The target is the plasmid stabilization system protein ParE from Rhodopseudomonas.

Target sequence: MKLRFTIRAAAELDEVLSSIERQSPQGAQHIKQRLFAVIALLRQYPQAGRLTNKAGLRRVVAYPYPYQIYYRAGDAEIVIHGVRHSARRPLSRPK

Starting nanobody, numbered sequentially along the chain: QVQLVESGGGSVQAGGSLRLSCVASGDTKKIKITGWFRQAPGKEREGVAALFTRIYSQYYADSVKGRFTVSLDNAKNTVYLQMNSLKPEDTALYYCAASREGTTGLFSEKGWAYWGQGTQVTVSA

Computed backbone of the complex, before any changes:
């Protein structure tokens, strides 16, 4: 299953990682690794994320980090539509 | 300051292939986006391909999807454009470009800070 980022999602992810890197290059690397590990699981389990109020758009939290990944799953590809910081720390266990 | 130098342009028959190279020098660590633009005579410069360097996400104009591939060799500070199945309408001056800022208008020349001199690609029928 192919993975693609929308241009907006790529820009959002890059800004998230750049912001963290200014404070902690090692922290940015760990968060990048976790985000891509979660995305790799979505390629195997494309319906693992919770449906949002937008048609077909799903959301998953990249525990233990406070980042949400928004995506759509098609027949042949996963499209990442956004990567956003949670307003609060993520719940200890996503629903 | 970043300097970009293109090479690899030339003349080729329709259906042929060319590989463009763009060597970057200077303070390249802050480059977030790199890519390729082209300008045919009498037209505005238009984006062809772009790449976010940190996450290695590639984007293409619709007119070149499936035919062109942008890639990056970090060890050589070199961005490539592999152009396959070339058509006469691909004839243009091709520019390498780079930006330190993220942008959602990847295929508009606005927001790109650094430009090469251009390399000519000519595709004959």
């Amino acid at each position: 299953m192919k993975l693609r980022f929308t241009i907006r999602a790529a820009a959002e992810l890059d800004e998230v990682l750049s912001s963290i890197e200014r404070q902690s290059p090692q922290g940015a690397q760990h968060i990048k690794q976790r985000l891509f590990a979660v995305i790799a699981l979505l390629r195997q389990y494309p319906q693992a994320g919770r449906l949002t109020n937008k048609a077909g758009l799903r959301r998953v939290v990249a525990y233990p980090y406070p980042y949400q990944i928004y995506y759509r799953a098609g027949d042949a590809e996963i499209v990442i539509h956004g990567v956003r910081h949670s307003a609060r720390r993520p719940l200890s266990r996503p629903k | 300051q970043v300097q970009l130098v293109e090479s690899g342009g030339g003349s080729v028959q329709a259906g042929g292939s060319l590989r463009l190279s763009c060597v970057a020098s200077g303070d390249t660590k802050k480059i977030k986006i790199t890519g390729w633009f082209r300008q045919a005579p009498g037209k505005e410069r238009e984006g062809v391909a772009a790449l976010f360097t940190r996450i290695y996400s590639q984007y293409y104009a619709d007119s070149v999807k499936g035919r062109f591939t942008v890639s990056l060799d970090n060890a050589k500070n070199t961005v490539y454009l592999q152009m396959n199945s070339l058509k006469p309408e691909d004839t243009a001056l091709y520019y390498c470009a780079a930006s330190r800022e993220g942008t959602t208008g990847l295929f508009s020349e606005k927001g790109w800070a650094y430009w090469g001199q251009g390399t000519q690609v000519t595709v004959s029928a």

All structures and outcomes described here are a structural model's predictions, plausible but unverified by experiment.

The first trial combined S57F in the binder's CDR2 with T103A and L106Y in CDR3, and was predicted to destabilize the complex severely. S57 had grazed target F5 and A10, while T103 brushed target I7 and L106 packed against it. The variant had no reliable placement. The new rings may have crowded the interface, but no single change could be blamed.

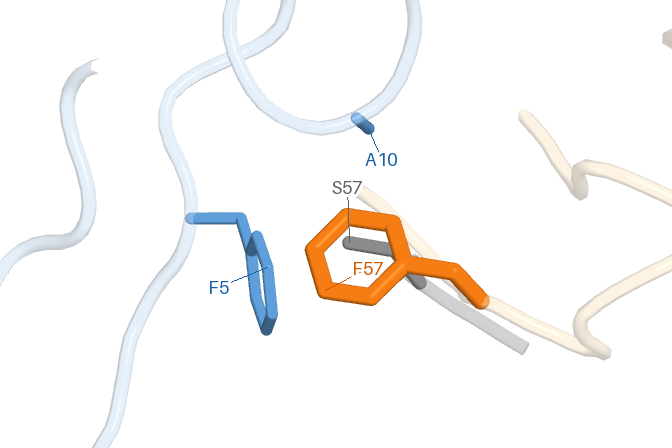
S57F beside target F5 and A10, with the old side chain in gray, the new one in orange and target residues in blue. Here and below, any dashes link polar atoms that lie close in one sampled model; the discussion ignores those that don't recur across predictions.

With R54N and T103F, predicted binding was greatly reduced. Binder R54, in CDR2, had formed salt bridges with target D14 and E21, packed along L17 and S18, and hydrogen-bonded to S18 and the backbone of target K32. Asparagine has neither the reach nor the charge for that role, which may be why no dependable binding geometry emerged, although T103F could have contributed.

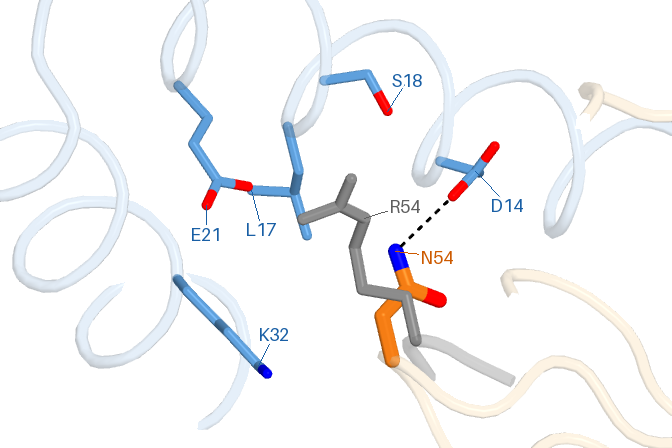
R54N with target D14, L17, S18, E21 and K32.

The third trial, Y59F with T104S and L106F, was inferior by the score. Binder Y59, in CDR2, had hydrogen-bonded to the backbone of target F5 and T6. Phenylalanine still packed on T6, I7 and A10, and on F5 too, but had no hydroxyl for those bonds. Serine at 104 gave up threonine's packing on target I7 and R8, whereas F106 stayed on I7. Binder R54 also lost its hydrogen bond to target S18, so the cost may have been shared.

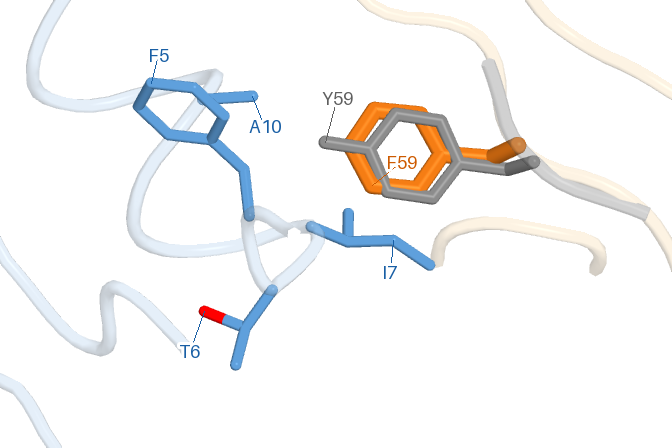
Y59F with target F5, T6, I7 and A10.

Pairing S57F with Y59M gave what was expected to be a much weaker binder. It could not be positioned with confidence. Methionine lacks the flat ring and hydroxyl that Y59 had laid against the start of the target chain, and phenylalanine may again have been a poor fit beside target F5.

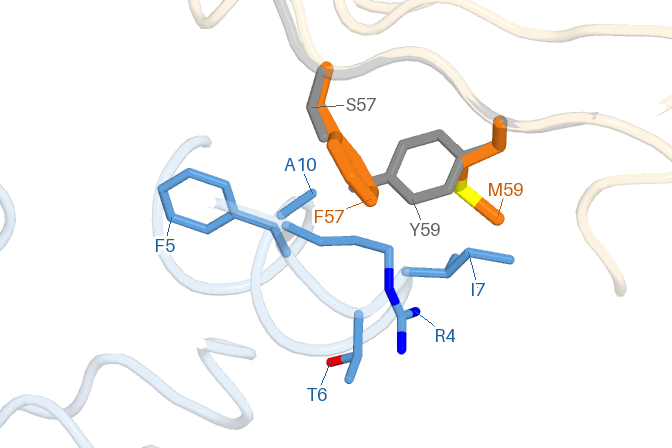
Y59M and S57F, overlaid on the earlier design's pose, with target R4, F5, T6, I7 and A10.

For F52S, R54Y and L106I together, the predicted effect was strongly negative. Binder F52, in CDR2, had covered target A10 and A11, whose small side chains leave room for a ring to lie close to the helix. Serine offered little such surface, tyrosine at 54 had no charge for target D14 and E21, and isoleucine reshaped the side chain facing I7. The variant's position was left uncertain.

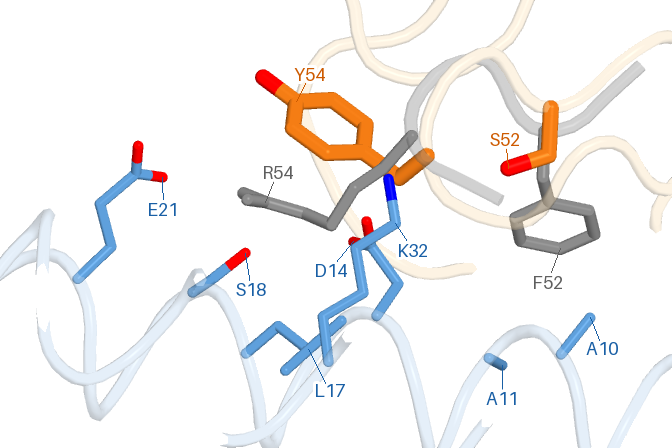
R54Y and F52S, laid onto the earlier pose, with target A10, A11, D14, L17, S18, E21 and K32.

The sixth trial made T53N in CDR2 and E109P in CDR3, and predicted binding was essentially unchanged. Neither position had a lasting contact with the target before or after, which probably explains the tolerance. The starting design remained the running best.

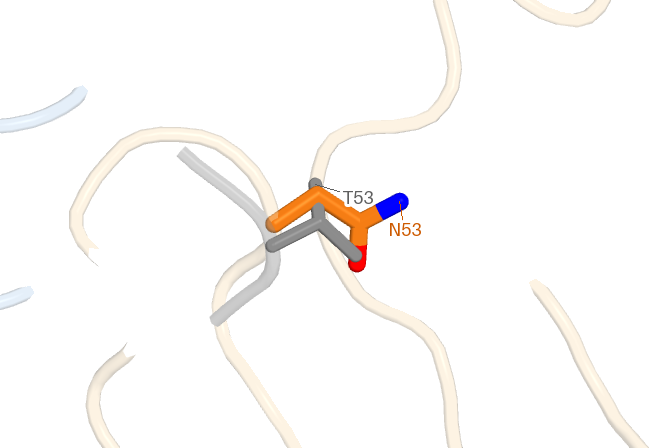
T53N, with no target residue near enough to draw.

S57G alone was predicted to destabilize the complex greatly. The serine had made only glancing contact with target F5 and A10, yet without it no convincing pose was found. So light a contact hardly explains the loss; glycine may instead have loosened the CDR2 segment that presents binder R54, I55 and Y59.

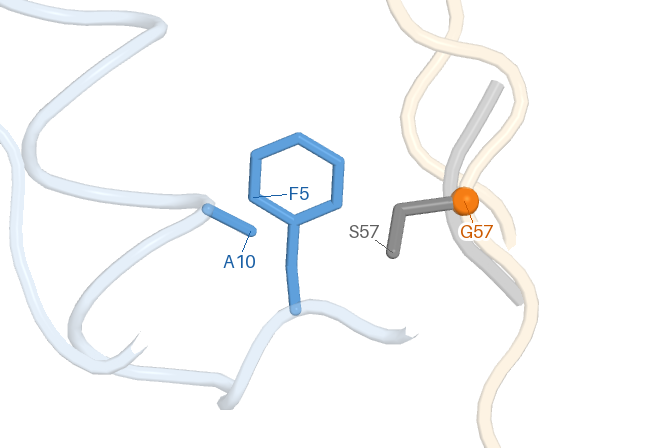
S57G, superimposed on the earlier pose, with target F5 and A10.

R54S, also made alone, was far inferior by the score. A short, neutral serine could not span target D14 and E21 or lie along L17, and the binder no longer had a well-defined placement. This isolated the arginine's importance, and suggested that its removal could have sufficed to explain the earlier results with asparagine and tyrosine.

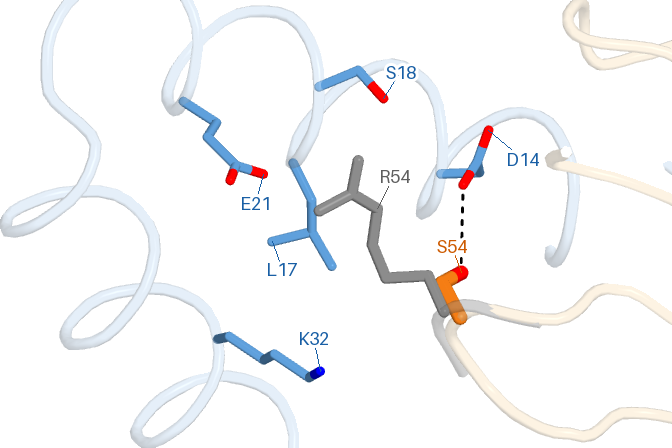
R54S with target D14, L17, S18, E21 and K32.

The ninth trial brought together F52Y, R54K and L106V, and was expected to give a weaker binder. Lysine kept the positive charge but not arginine's broad, hydrogen-bonding guanidinium group. Tyrosine added a hydroxyl to the ring over target A10 and A11, and valine shortened the side chain facing I7. Conservative as each change was, the combination had no trustworthy pose.

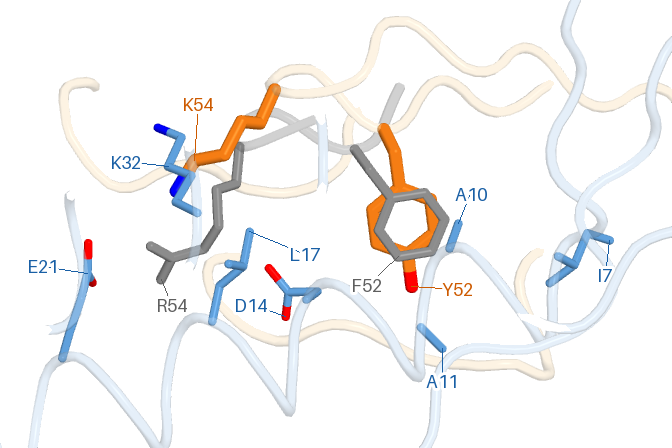
R54K and F52Y with target I7, A10, A11, D14, L17, E21 and K32.

T103W reduced predicted binding. The threonine had only skimmed target I7, and the much larger tryptophan found no stable contact at all. Its binder neighbor T104 also came off I7, suggesting that the bulk disturbed CDR3 without adding useful surface.

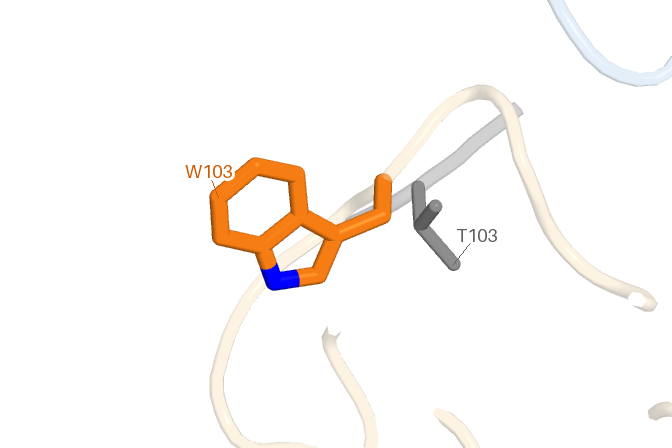
T103W, with no target residue within drawing range.

The predicted effect of F52V was sharply negative. Valine is hydrophobic too, but short and branched, and probably could not cover target A10 and A11 as the ring had. With this change alone, the binder lost its well-defined pose.

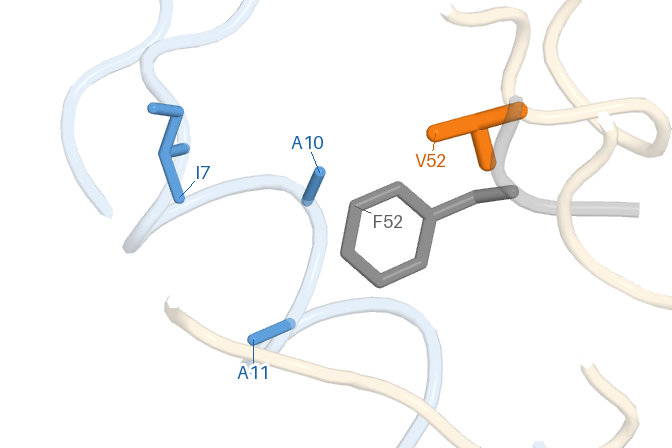
F52V with target I7, A10 and A11.

The twelfth trial, Y59H, was superior by the score and became the running best. Histidine packed on target F5 and I7 but gave up tyrosine's backbone hydrogen bonds and its packing on T6 and A10. Elsewhere, binder K32 lost its salt bridge to target E15, and binder T104 came off target I7. These contacts do not account for the gain.

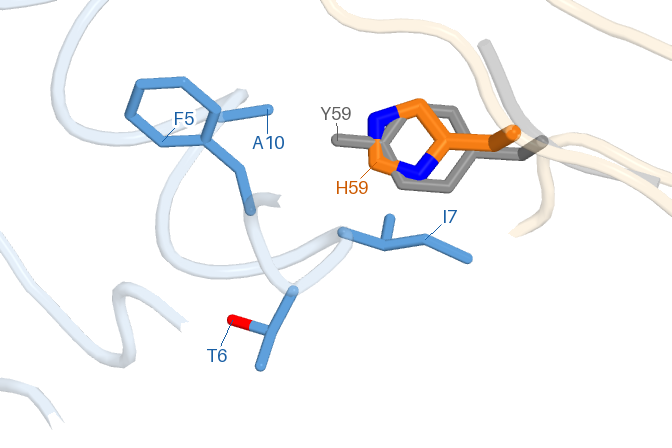
Y59H with target F5, T6, I7 and A10.

On that background, K32H in CDR1 with R54F and L106M was predicted to destabilize the complex heavily. Binder K32 was by then only brushing target D14, E15 and S18, and methionine kept position 106 hydrophobic. The likeliest cause was R54F, which set an uncharged ring against target D14 and E21, though no reliable pose was available to check this.

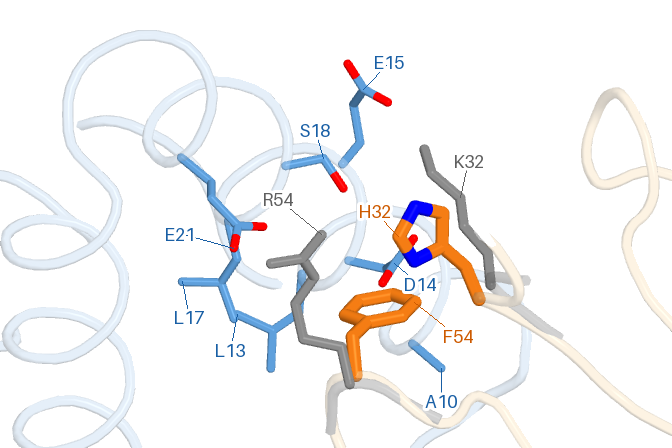
R54F and K32H, overlaid on the earlier pose, with target A10, L13, D14, E15, L17, S18 and E21.

K32Y, R54W and I55W together were expected to make a far weaker binder. Binder I55 had fitted against a hydrophobic patch of target A10, L13 and F36, where tryptophan may have been too large. With the arginine also removed and another ring added in CDR1, the variant could not be placed securely, and the causes could not be separated.

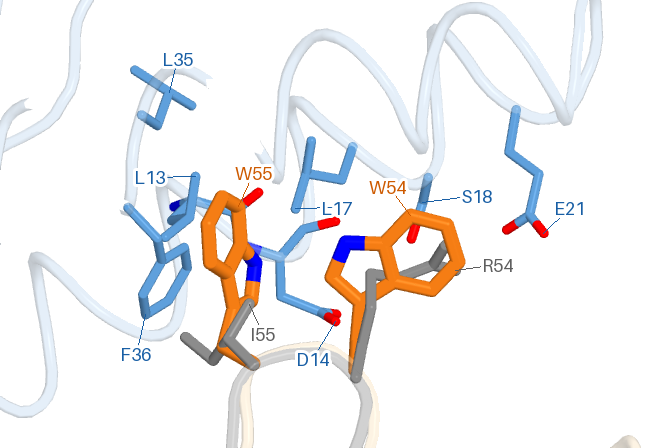
R54W and I55W, laid onto the earlier pose, with target L13, D14, L17, S18, E21, L35 and F36.

In the fifteenth trial, G102S and T103S in CDR3 improved predicted binding, and both were carried forward. Neither position had been in steady contact in the running best. Now S102 hydrogen-bonded to target D14, S103 lightly touched I7 and A11, and binder T104 regained its packing on I7. A small hydroxyl donor suits a nearby carboxylate, so that bond was a plausible source of the gain, although the changes were not tested apart.

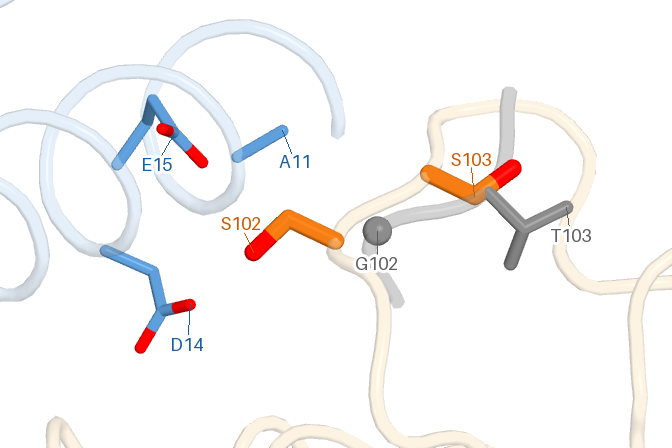
G102S and T103S with target A11, D14 and E15.

Next came K32H, H59Y and A113G, for which the predicted effect was negative. Binder K32 had been hydrogen-bonding to target S18 while sitting near the like charge of R22; histidine instead packed on target D14 and hydrogen-bonded to it. Y59 recovered its bonds to the backbone of target F5 and T6. Those favorable-looking contacts leave the loss unexplained. Position 113 made no steady contact either way, but glycine there may have made CDR3 more flexible.

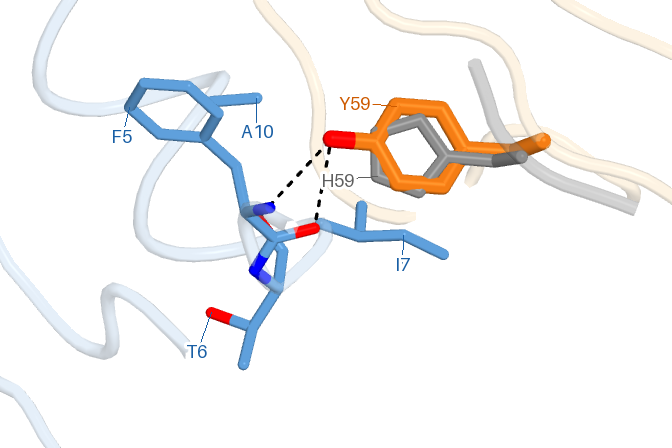
H59Y with target F5, T6, I7 and A10.

K32H and H59Y were then combined with S57I, a set predicted to stabilize the complex, and this became the running best. H32 again engaged target D14, and Y59 again bonded to the target backbone while packing on T6, I7 and A10. I57 packed on target F5 as serine had, but with more hydrophobic surface to offer the ring. Binder S102 gained a hydrogen bond to the backbone of target A11, and binder T104 added packing on R8. The contrast with the previous trial could reflect adding I57, keeping A113, or both.

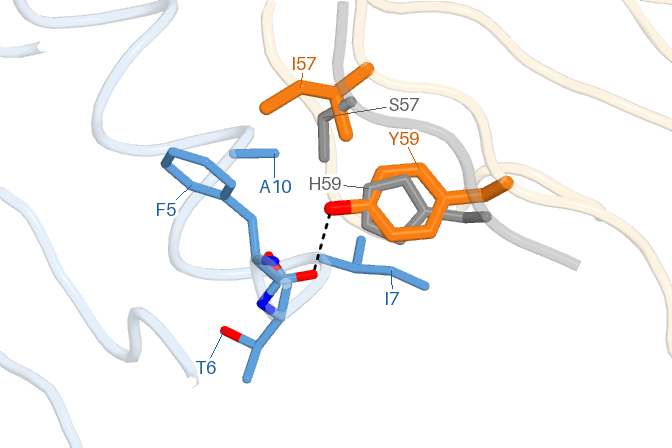
H59Y and S57I with target F5, T6, I7 and A10.

The eighteenth trial, F52Y with Y59G and S103G, was much inferior by the score. Binder F52 had been packing on target A10, A11 and D14, where an extra hydroxyl may not have fitted. Glycine at 59 removed both the ring and its hydrogen bonds, and glycine at 103 removed a light contact with target I7 and A11. The resulting pose was too uncertain to interpret.

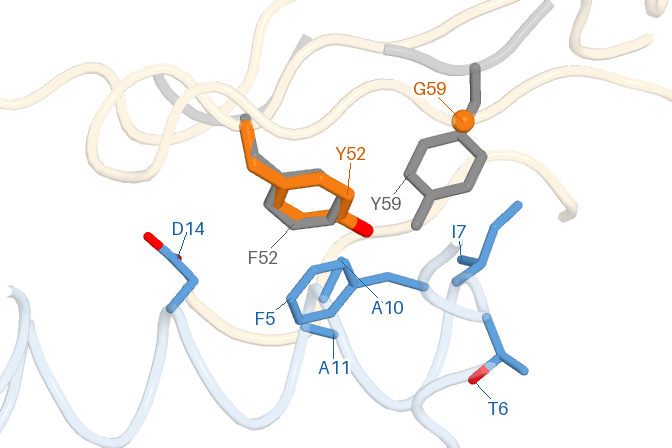
F52Y and Y59G with target F5, T6, I7, A10, A11 and D14.

With F52K, Y59F and S102P, predicted binding fell steeply. Lysine at 52 made a salt bridge to target D14 and still packed on A10, but left A11. F59 kept its packing without the backbone hydrogen bonds, and proline at 102 lost serine's hold on target A11 and D14. Binder H32 lost its bond to D14, and binder R54 stopped packing on L17 and S18, though it gained a hydrogen bond to S18 and binder I57 reached A10. The new contacts apparently could not offset these losses.

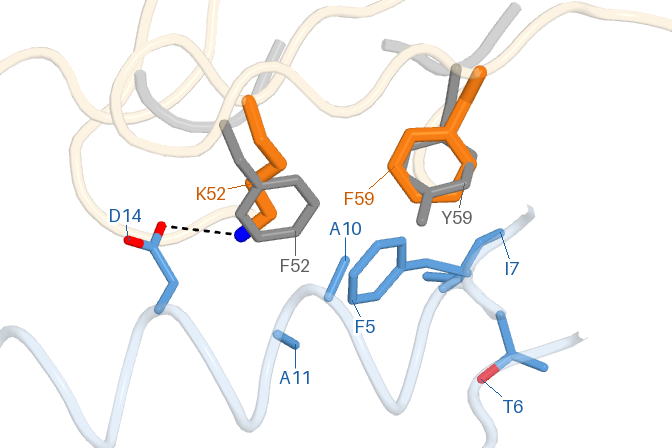
Y59F and F52K with target F5, T6, I7, A10, A11 and D14.

The overall best was the design from the seventeenth trial, carrying K32H, S57I, G102S and T103S, with position 59 back at tyrosine. It was expected to be a much stronger binder than the start, and its interface was modelled with confidence.

Final sequence: QVQLVESGGGSVQAGGSLRLSCVASGDTKKIHITGWFRQAPGKEREGVAALFTRIYIQYYADSVKGRFTVSLDNAKNTVYLQMNSLKPEDTALYYCAASRESSTGLFSEKGWAYWGQGTQVTVSA

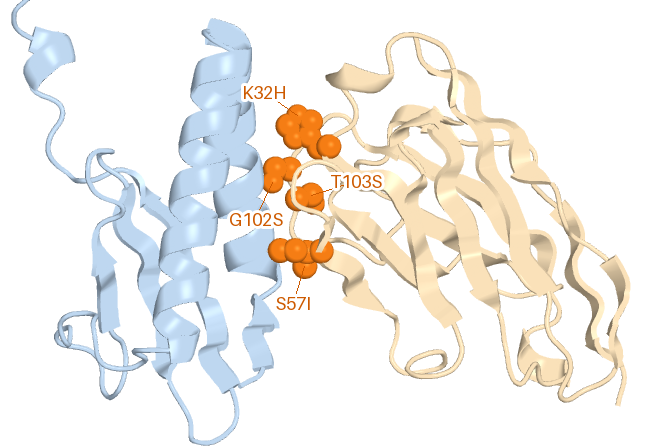
The whole final complex, with the target in pale blue, the binder in pale orange and side chains differing from the start as orange spheres.

Overall, the predictions favored a binder that met the target's first helix with arginine at 54, bridging target D14 and E21, and phenylalanine at 52, covering target A10 and A11. They also favored small hydrogen-bonding groups around target D14, supplied by binder H32 and S102. Hydrophobic packing came from binder I55 on target A10, L13 and F36, binder I57 on target F5, and binder T104 and L106 on target I7. At 59, tyrosine bonded to the target backbone in the best design, but histidine was superior in the starting context, so those bonds did not appear essential.

The predictions argued against replacing binder R54 or F52, against glycine at 57, and against bulk at 103. Large rings at 55 or 57 and proline at 102 also fared poorly, though only in combinations that left their individual effects uncertain.